# Nanobody design against a DUF3806 domain protein

Target, a DUF3806 domain-containing protein from Mycobacteriales: MRSARPRPCCNPATLTQWLADRNEPHGYTCDALAAIERRLDEALADEHLGPMLGTEIALLLGQVLIATIDGARWTVWPNEHPVIRIGHTDLDVTEISDTYLYRHGEAPTTIVNQYRFTDGK

Starting nanobody, numbered sequentially along its chain: QVQLVESGGGSAQPGGSLRLSCAVSGSTSNIAVMGWFRQAPGKQRELVARISVKDGSTNYADSVKGRFTISRDNGWNTVYLQSNSLKPEDSAVYYCNVVQKYGPWVPDDYYWGQGTQVTVSS

Computed backbone of the complex, before any changes:
Amino acid sequence: MRSARPRPCCNPATLTQWLADRNEPHGYTCDALAAIERRLDEALADEHLGPMLGTEIALLLGQVLIATIDGARWTVWPNEHPVIRIGHTDLDVTEISDTYLYRHGEAPTTIVNQYRFTDGK
Amino acid sequence: QVQLVESGGGSAQPGGSLRLSCAVSGSTSNIAVMGWFRQAPGKQRELVARISVKDGSTNYADSVKGRFTISRDNGWNTVYLQSNSLKPEDSAVYYCNVVQKYGPWVPDDYYWGQGTQVTVSS
Repeated sequence: MRSARPRPCCNPATLTQWLADRNEPHGYTCDALAAIERRLDEALADEHLGPMLGTEIALLLGQVLIATIDGARWTVWPNEHPVIRIGHTDLDVTEISDTYLYRHGEAPTTIVNQYRFTDGK
Repeated sequence: QVQLVESGGGSAQPGGSLRLSCAVSGSTSNIAVMGWFRQAPGKQRELVARISVKDGSTNYADSVKGRFTISRDNGWNTVYLQSNSLKPEDSAVYYCNVVQKYGPWVPDDYYWGQGTQVTVSS
């Protein structure tokens, strides 16, 4: 049986447009992640972007991992939850995003750099 | 629905203190984060402080660190902002904010109070 692969139905369009409006990097790059990290308090205060930040940062992080790390791809856990697979490691980008936003979790750029300089965990 | 009512705003002299309160009522399940934002005339709304319900982690804007303290009662029915060493640049409308989370790939619900004015004379 062919299982359905996750295709995120949305790009992080709200976040990337918000960055573009501020003349920041807004591609699928570490520079775009760094830009939202520098402006996090401003983004949290934005009435439109703020409620979406958890999902939008997760989407951007996922796309940056795919663009930056060989073999990184979207996959789906059995509960239909999209994650990024790198080698034998699955990264729950929504949990990474939520922990970063609210509970002192590691920044998305730090996560990407961990996989650039290692073969993943 | 969540309802938020701020109080404790007013006028202060430079170096003074104010204690803001935000009463939280209604459908309060799944509240993940409570916080304070502020908006001065002609400026964008900005984060002041927030506190995570899950583990009590706090975050502060750099401009208020060491001067402001966010706290809450035991039941998370009231969140407070103790604002010490006030400066004229702290003058703004202060808004209480509550974030409700329902799932990892679902947008959050944001709730805002009506705001309470803080004015620090120059």

All structures and binding changes here are predictions, not measurements.

## CDR1 and CDR3

Does the nanobody variant with V33→P and D108→Y outperform the template (the best design so far, initially the starting sequence) at binding?

Prediction: No, it falls far short. In the template, V33 rests against target Y102, and D108 forms a backbone hydrogen bond with target P51. The variant has no reliable bound structure, so contacts cannot show which replacement is responsible.

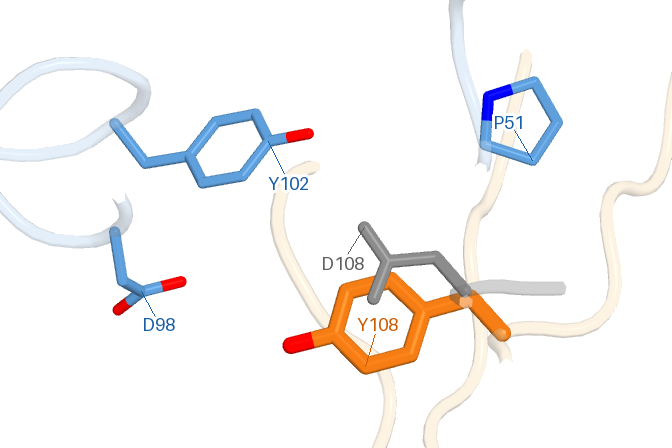
D108→Y overlaid on the template's pose near target P51, D98 and Y102, with the old side chain gray, the new one orange and target residues blue. Dashes in these pictures mark polar contacts in a single prediction; the text counts only contacts that most of the models share.

Does W105→I cost us anything in binding?

Prediction: Yes, a great deal. Binder W105 lies in a largely hydrophobic patch that includes target A58, L59, W74, P82 and V93. With isoleucine, no convincing complex emerges. Being hydrophobic is apparently insufficient here; the patch probably needs tryptophan's broad ring.

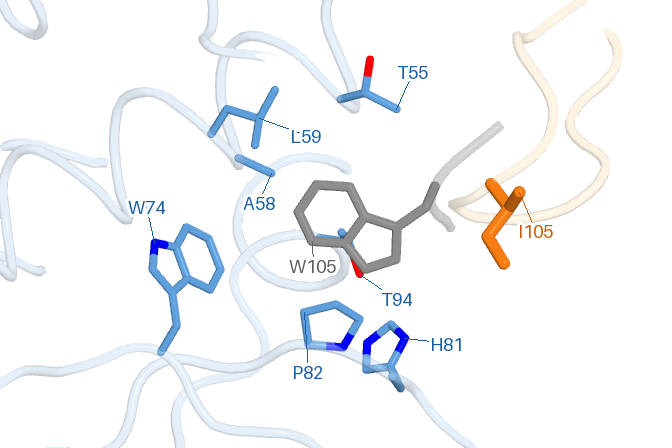
W105→I overlaid on the template's pose, near target A58, L59, W74 and P82.

With A32→V, is binding tightened or loosened?

Prediction: Tightened, by the look of it. Alanine makes no lasting contact, whereas the larger valine reaches the ring of target Y102. Binder V99 and S52 also engage that tyrosine, although a few contacts elsewhere fade. Snugger packing around the ring likely explains the gain, and this variant becomes the template.

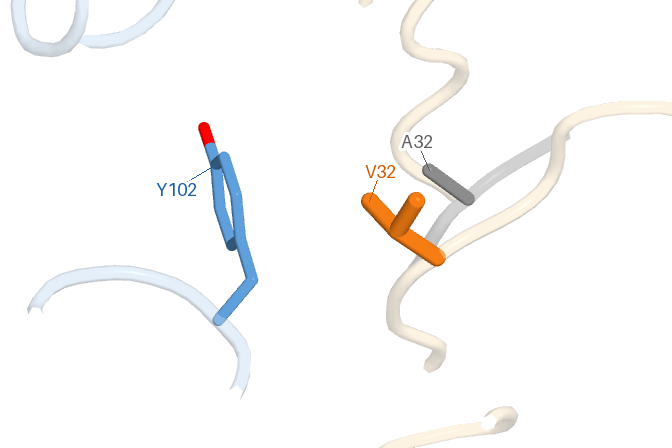
A32→V beside target Y102.

## CDR2 and its partners in CDR3

True or false: relative to the template, D55→N with Y110→N would favor binding?

Prediction: False; it would strongly disfavor binding. Binder D55 only grazes target R103, while Y110 lies against target G50 and P51 and hydrogen-bonds to the G50 backbone. Losing that aromatic ring is a plausible cause, but the variant cannot be placed with confidence, and the replacements are not separated.

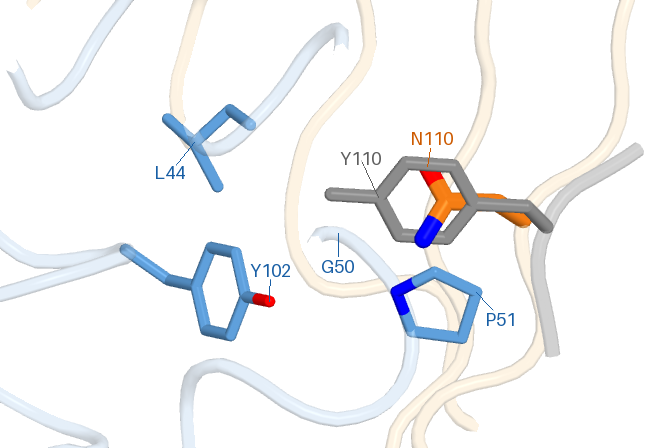
Y110→N with target L44, G50, P51 and Y102.

Does the variant with S57→W and Q100→R outperform the template at binding?

Prediction: Yes, by a wide margin. Binder S57 contacts only target H104. Tryptophan keeps a hydrogen bond to that histidine and also spreads across target Y102 and R103. Binder position 100 makes no stable contact before or after, so the added ring surface is the likelier explanation, though unproven. Both replacements enter the template.

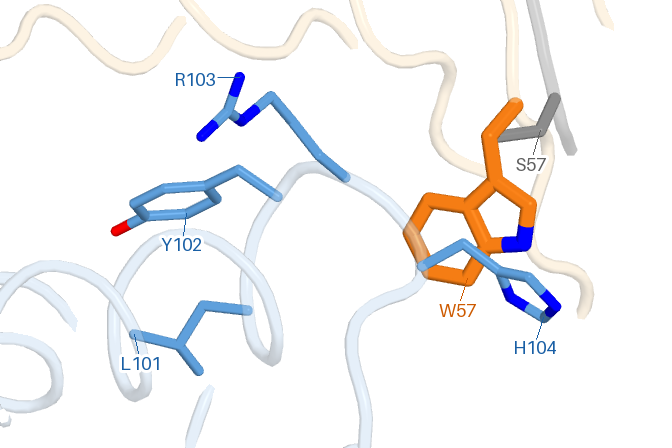
S57→W with target L101, Y102, R103 and H104.

Do D55→E and W57→Y cost us anything in binding?

Prediction: Yes, binding weakens. The longer E55 forms a salt bridge with target R103. However, Y57 loses tryptophan's contact with target Y102 and its hydrogen bond to target H104, and binder S52 releases the target Y102 backbone. The new charge pair seems not to repay those losses.

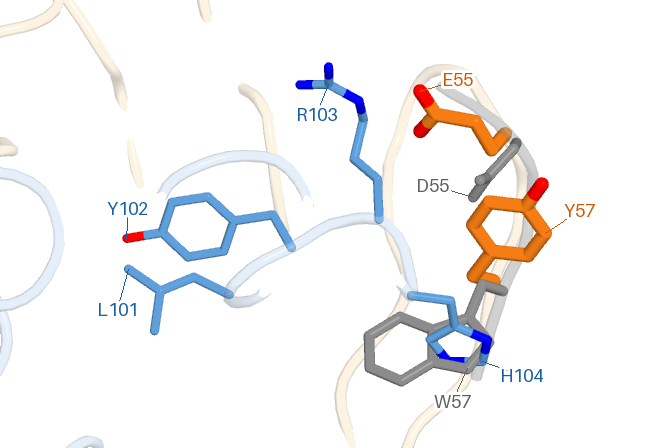
W57→Y and D55→E with target L101 through H104.

With D55→Y and D108→F, is binding tightened or loosened?

Prediction: Loosened, it appears. Binder Y55 settles against target R103, while W57 loses touch with that arginine. F108 keeps the backbone bond to target P51 and adds packing against target P51, G54 and L101, but gives up aspartate's hydrogen bond to target Y102. The contacts do not clearly explain the decline, and wider contact need not mean a better fit.

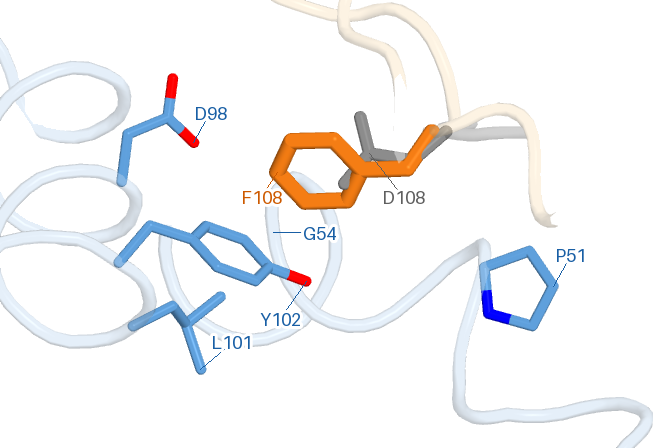
D108→F among target P51, G54, D98, L101 and Y102.

True or false: relative to the template, W57→Q with W105→D would favor binding?

Prediction: False; binding would suffer greatly. The template's W57 covers target Y102 through H104, and its W105 occupies the patch around target W74. No dependable bound arrangement remains. Both aromatic surfaces are gone, and burying a charged aspartate among nonpolar residues would probably be costly.

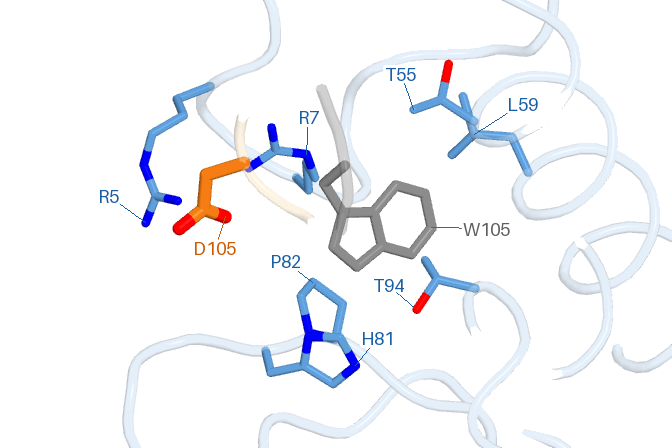
W105→D overlaid on the template's pose, near target T55, L59, H81, P82 and T94.

## Around target P51, D98 and Y102

Does the variant with N59→D and Y110→R outperform the template at binding?

Prediction: No, it underperforms. Binder N59 merely brushes target D41, and aspartate there brings negative charges together. R110 retains tyrosine's contacts with target G50 and P51 and adds hydrogen bonds to target Y102 and the L44 backbone. Repulsion may outweigh these additions, or the aromatic ring itself may matter.

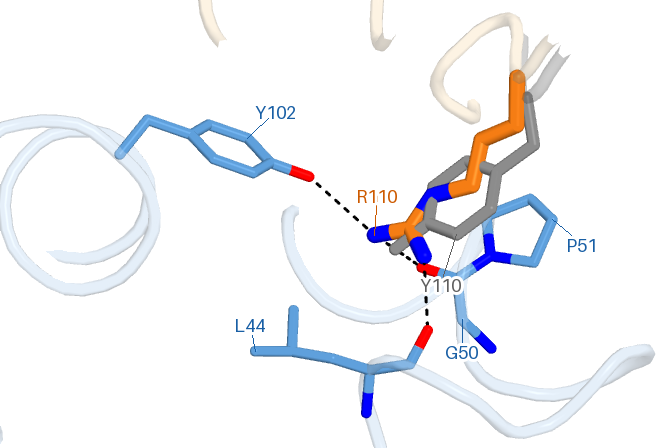
Y110→R with target L44, G50, P51 and Y102.

Do V32→L and K101→T cost us anything in binding?

Prediction: Yes, binding is reduced. Binder L32 touches target Y102 just as valine does. Short, uncharged T101, however, loses lysine's packing and salt bridge with target D98. That broken charge pair is the more evident explanation, though leucine's bulk could contribute.

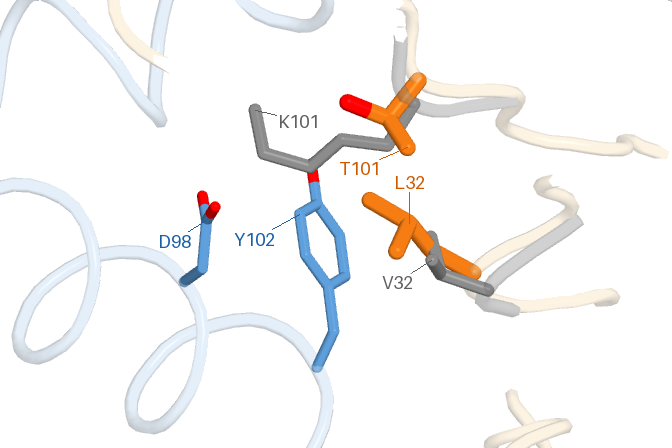
V32→L and K101→T with target D98 and Y102.

With P104→A and D108→A, is binding tightened or loosened?

Prediction: Tightened, it seems. Binder A104 stays against target T94 but leaves target H81. A108 keeps the backbone bond to target P51 and nestles against that proline, giving up aspartate's contacts with target Y102. Binder W105 gains a hydrogen bond to the target P82 backbone, and Y110 shifts its bond from target G50 to L44. Removing a proline may let the loop settle, and alanine may be easier to bury than a charge. Both replacements join the template, their separate shares unknown.

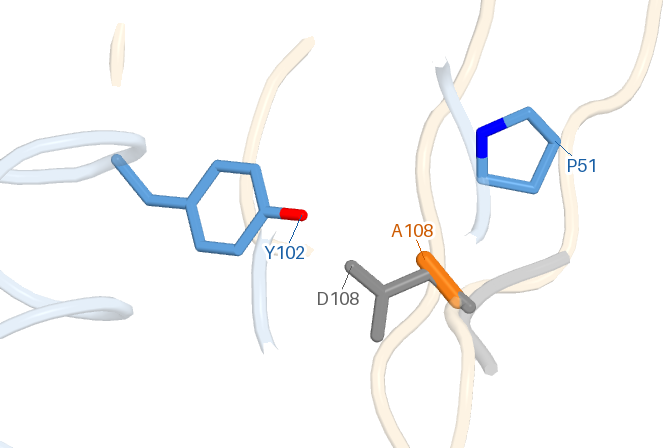
D108→A with target P51 and Y102.

True or false: relative to the template, W57→S with A108→D would favor binding?

Prediction: False; it would sharply disfavor binding. Both replacements restore starting residues. Binder S57 still touches target H104 but loses the hydrogen bond to it and the contact with target Y102. D108 trades packing against target P51 for a hydrogen bond to target Y102, while binder W105 and Y110 lose their bonds to the target backbone. The result fits a preference for tryptophan at 57 and alanine at 108, without isolating either.

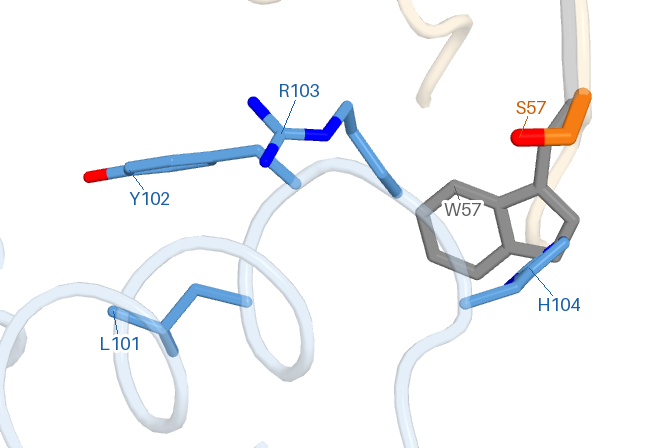
W57→S with target L101 through H104.

## Along CDR3 and across to CDR2

Does the variant with W57→T and W105→N outperform the template at binding?

Prediction: No, it does far worse. The template's tryptophans cover separate sites, around target H104 and target P82, and without them no credible complex is found. Small polar side chains presumably cannot replace that coverage, even when uncharged.

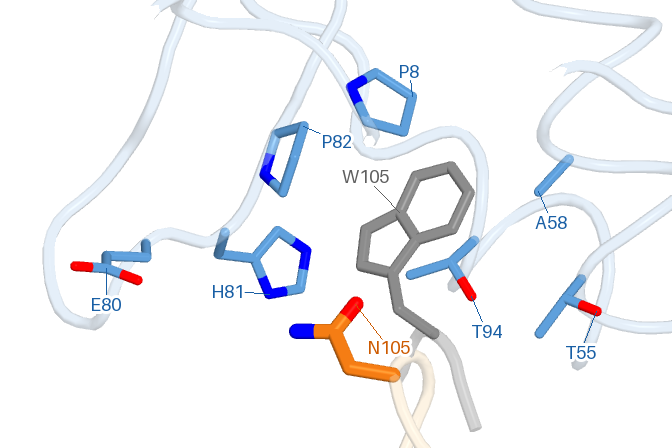
W105→N overlaid on the template's pose, near target T55, A58, H81, P82 and T94.

Do K54→R and P107→L cost us anything in binding?

Prediction: Yes, the loss is large. Like lysine, binder R54 lies against target R103; it gains a salt bridge to target D98 but brings its positive charge close to that of R103. Binder P107 skims target P51, M52 and T55, whereas leucine reaches target P6. Meanwhile, binder A104 leaves target T94, and W105 loses its bond to target P82 and its contact with target V93. A displaced CDR3, repulsion or both could be responsible.

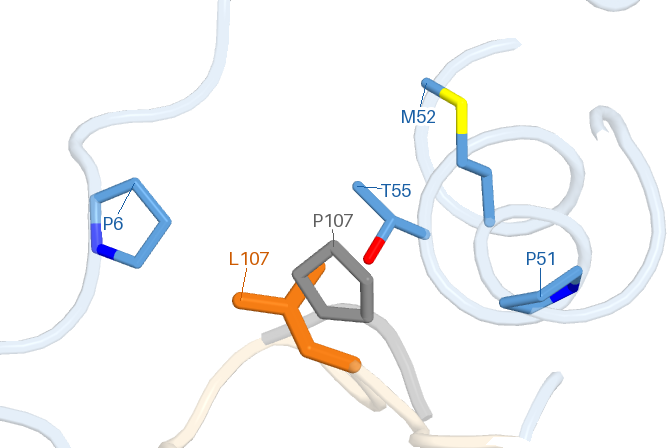
P107→L with target P6, P51, M52 and T55.

With A108→G and Y110→A, is binding tightened or loosened?

Prediction: Greatly loosened, by the look of it. Binder G108 keeps the backbone bond to target P51 but has no side chain to rest against it. A110 still touches that proline, yet loses tyrosine's contact with target G50 and its hydrogen bond to target L44. Binder V99 also parts from target Y102. Trimming both residues probably leaves this region underfilled, and glycine may make the loop more mobile.

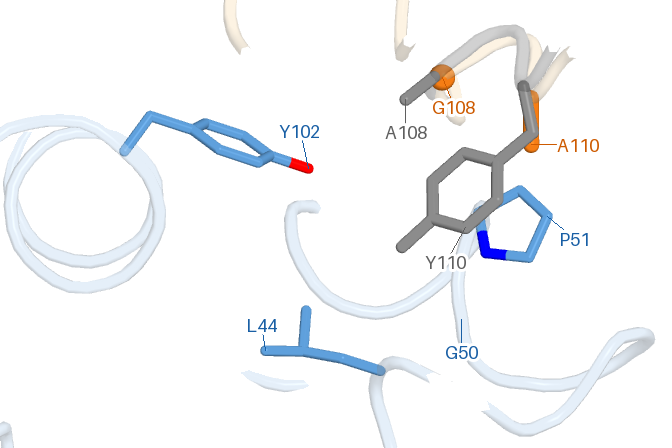
Y110→A and A108→G with target L44, G50, P51 and Y102.

## The whole interface

The best design carries A32→V, S57→W, Q100→R, P104→A and D108→A. Its interface is modelled with confidence, and it is predicted to bind far better than the starting nanobody.

Final sequence: QVQLVESGGGSAQPGGSLRLSCAVSGSTSNIVVMGWFRQAPGKQRELVARISVKDGWTNYADSVKGRFTISRDNGWNTVYLQSNSLKPEDSAVYYCNVVRKYGAWVPADYYWGQGTQVTVSS

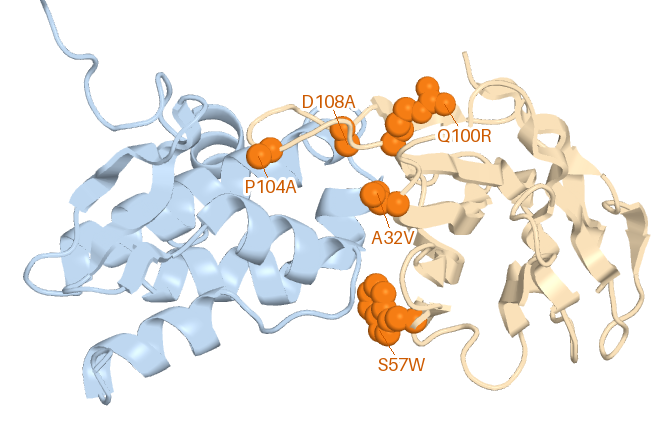
The final complex, with the target pale blue, the binder pale orange and side chains that differ from the start as orange spheres.

What does this target want from a binder?

The predictions favor broad aromatic side chains at separate sites: binder W105 in the hydrophobic patch around target W74 and P82, W57 over target Y102 and H104, and Y110 against target G50 and P51. They also favor binder V32 beside target Y102, a positive K101 opposite target D98, and a small nonpolar A108 against target P51. Only positions 32 and 105 are tested alone; the other preferences are inferred from paired replacements.

The same predictions argue against shrinking those aromatics, placing like charges near target D41 or R103, or putting glycine or a bulky ring at binder position 108. Adding proline at binder position 33 or removing it at 107 also warrants caution. Extra salt bridges and hydrogen bonds are not expected to help when they come at the expense of the main packing contacts.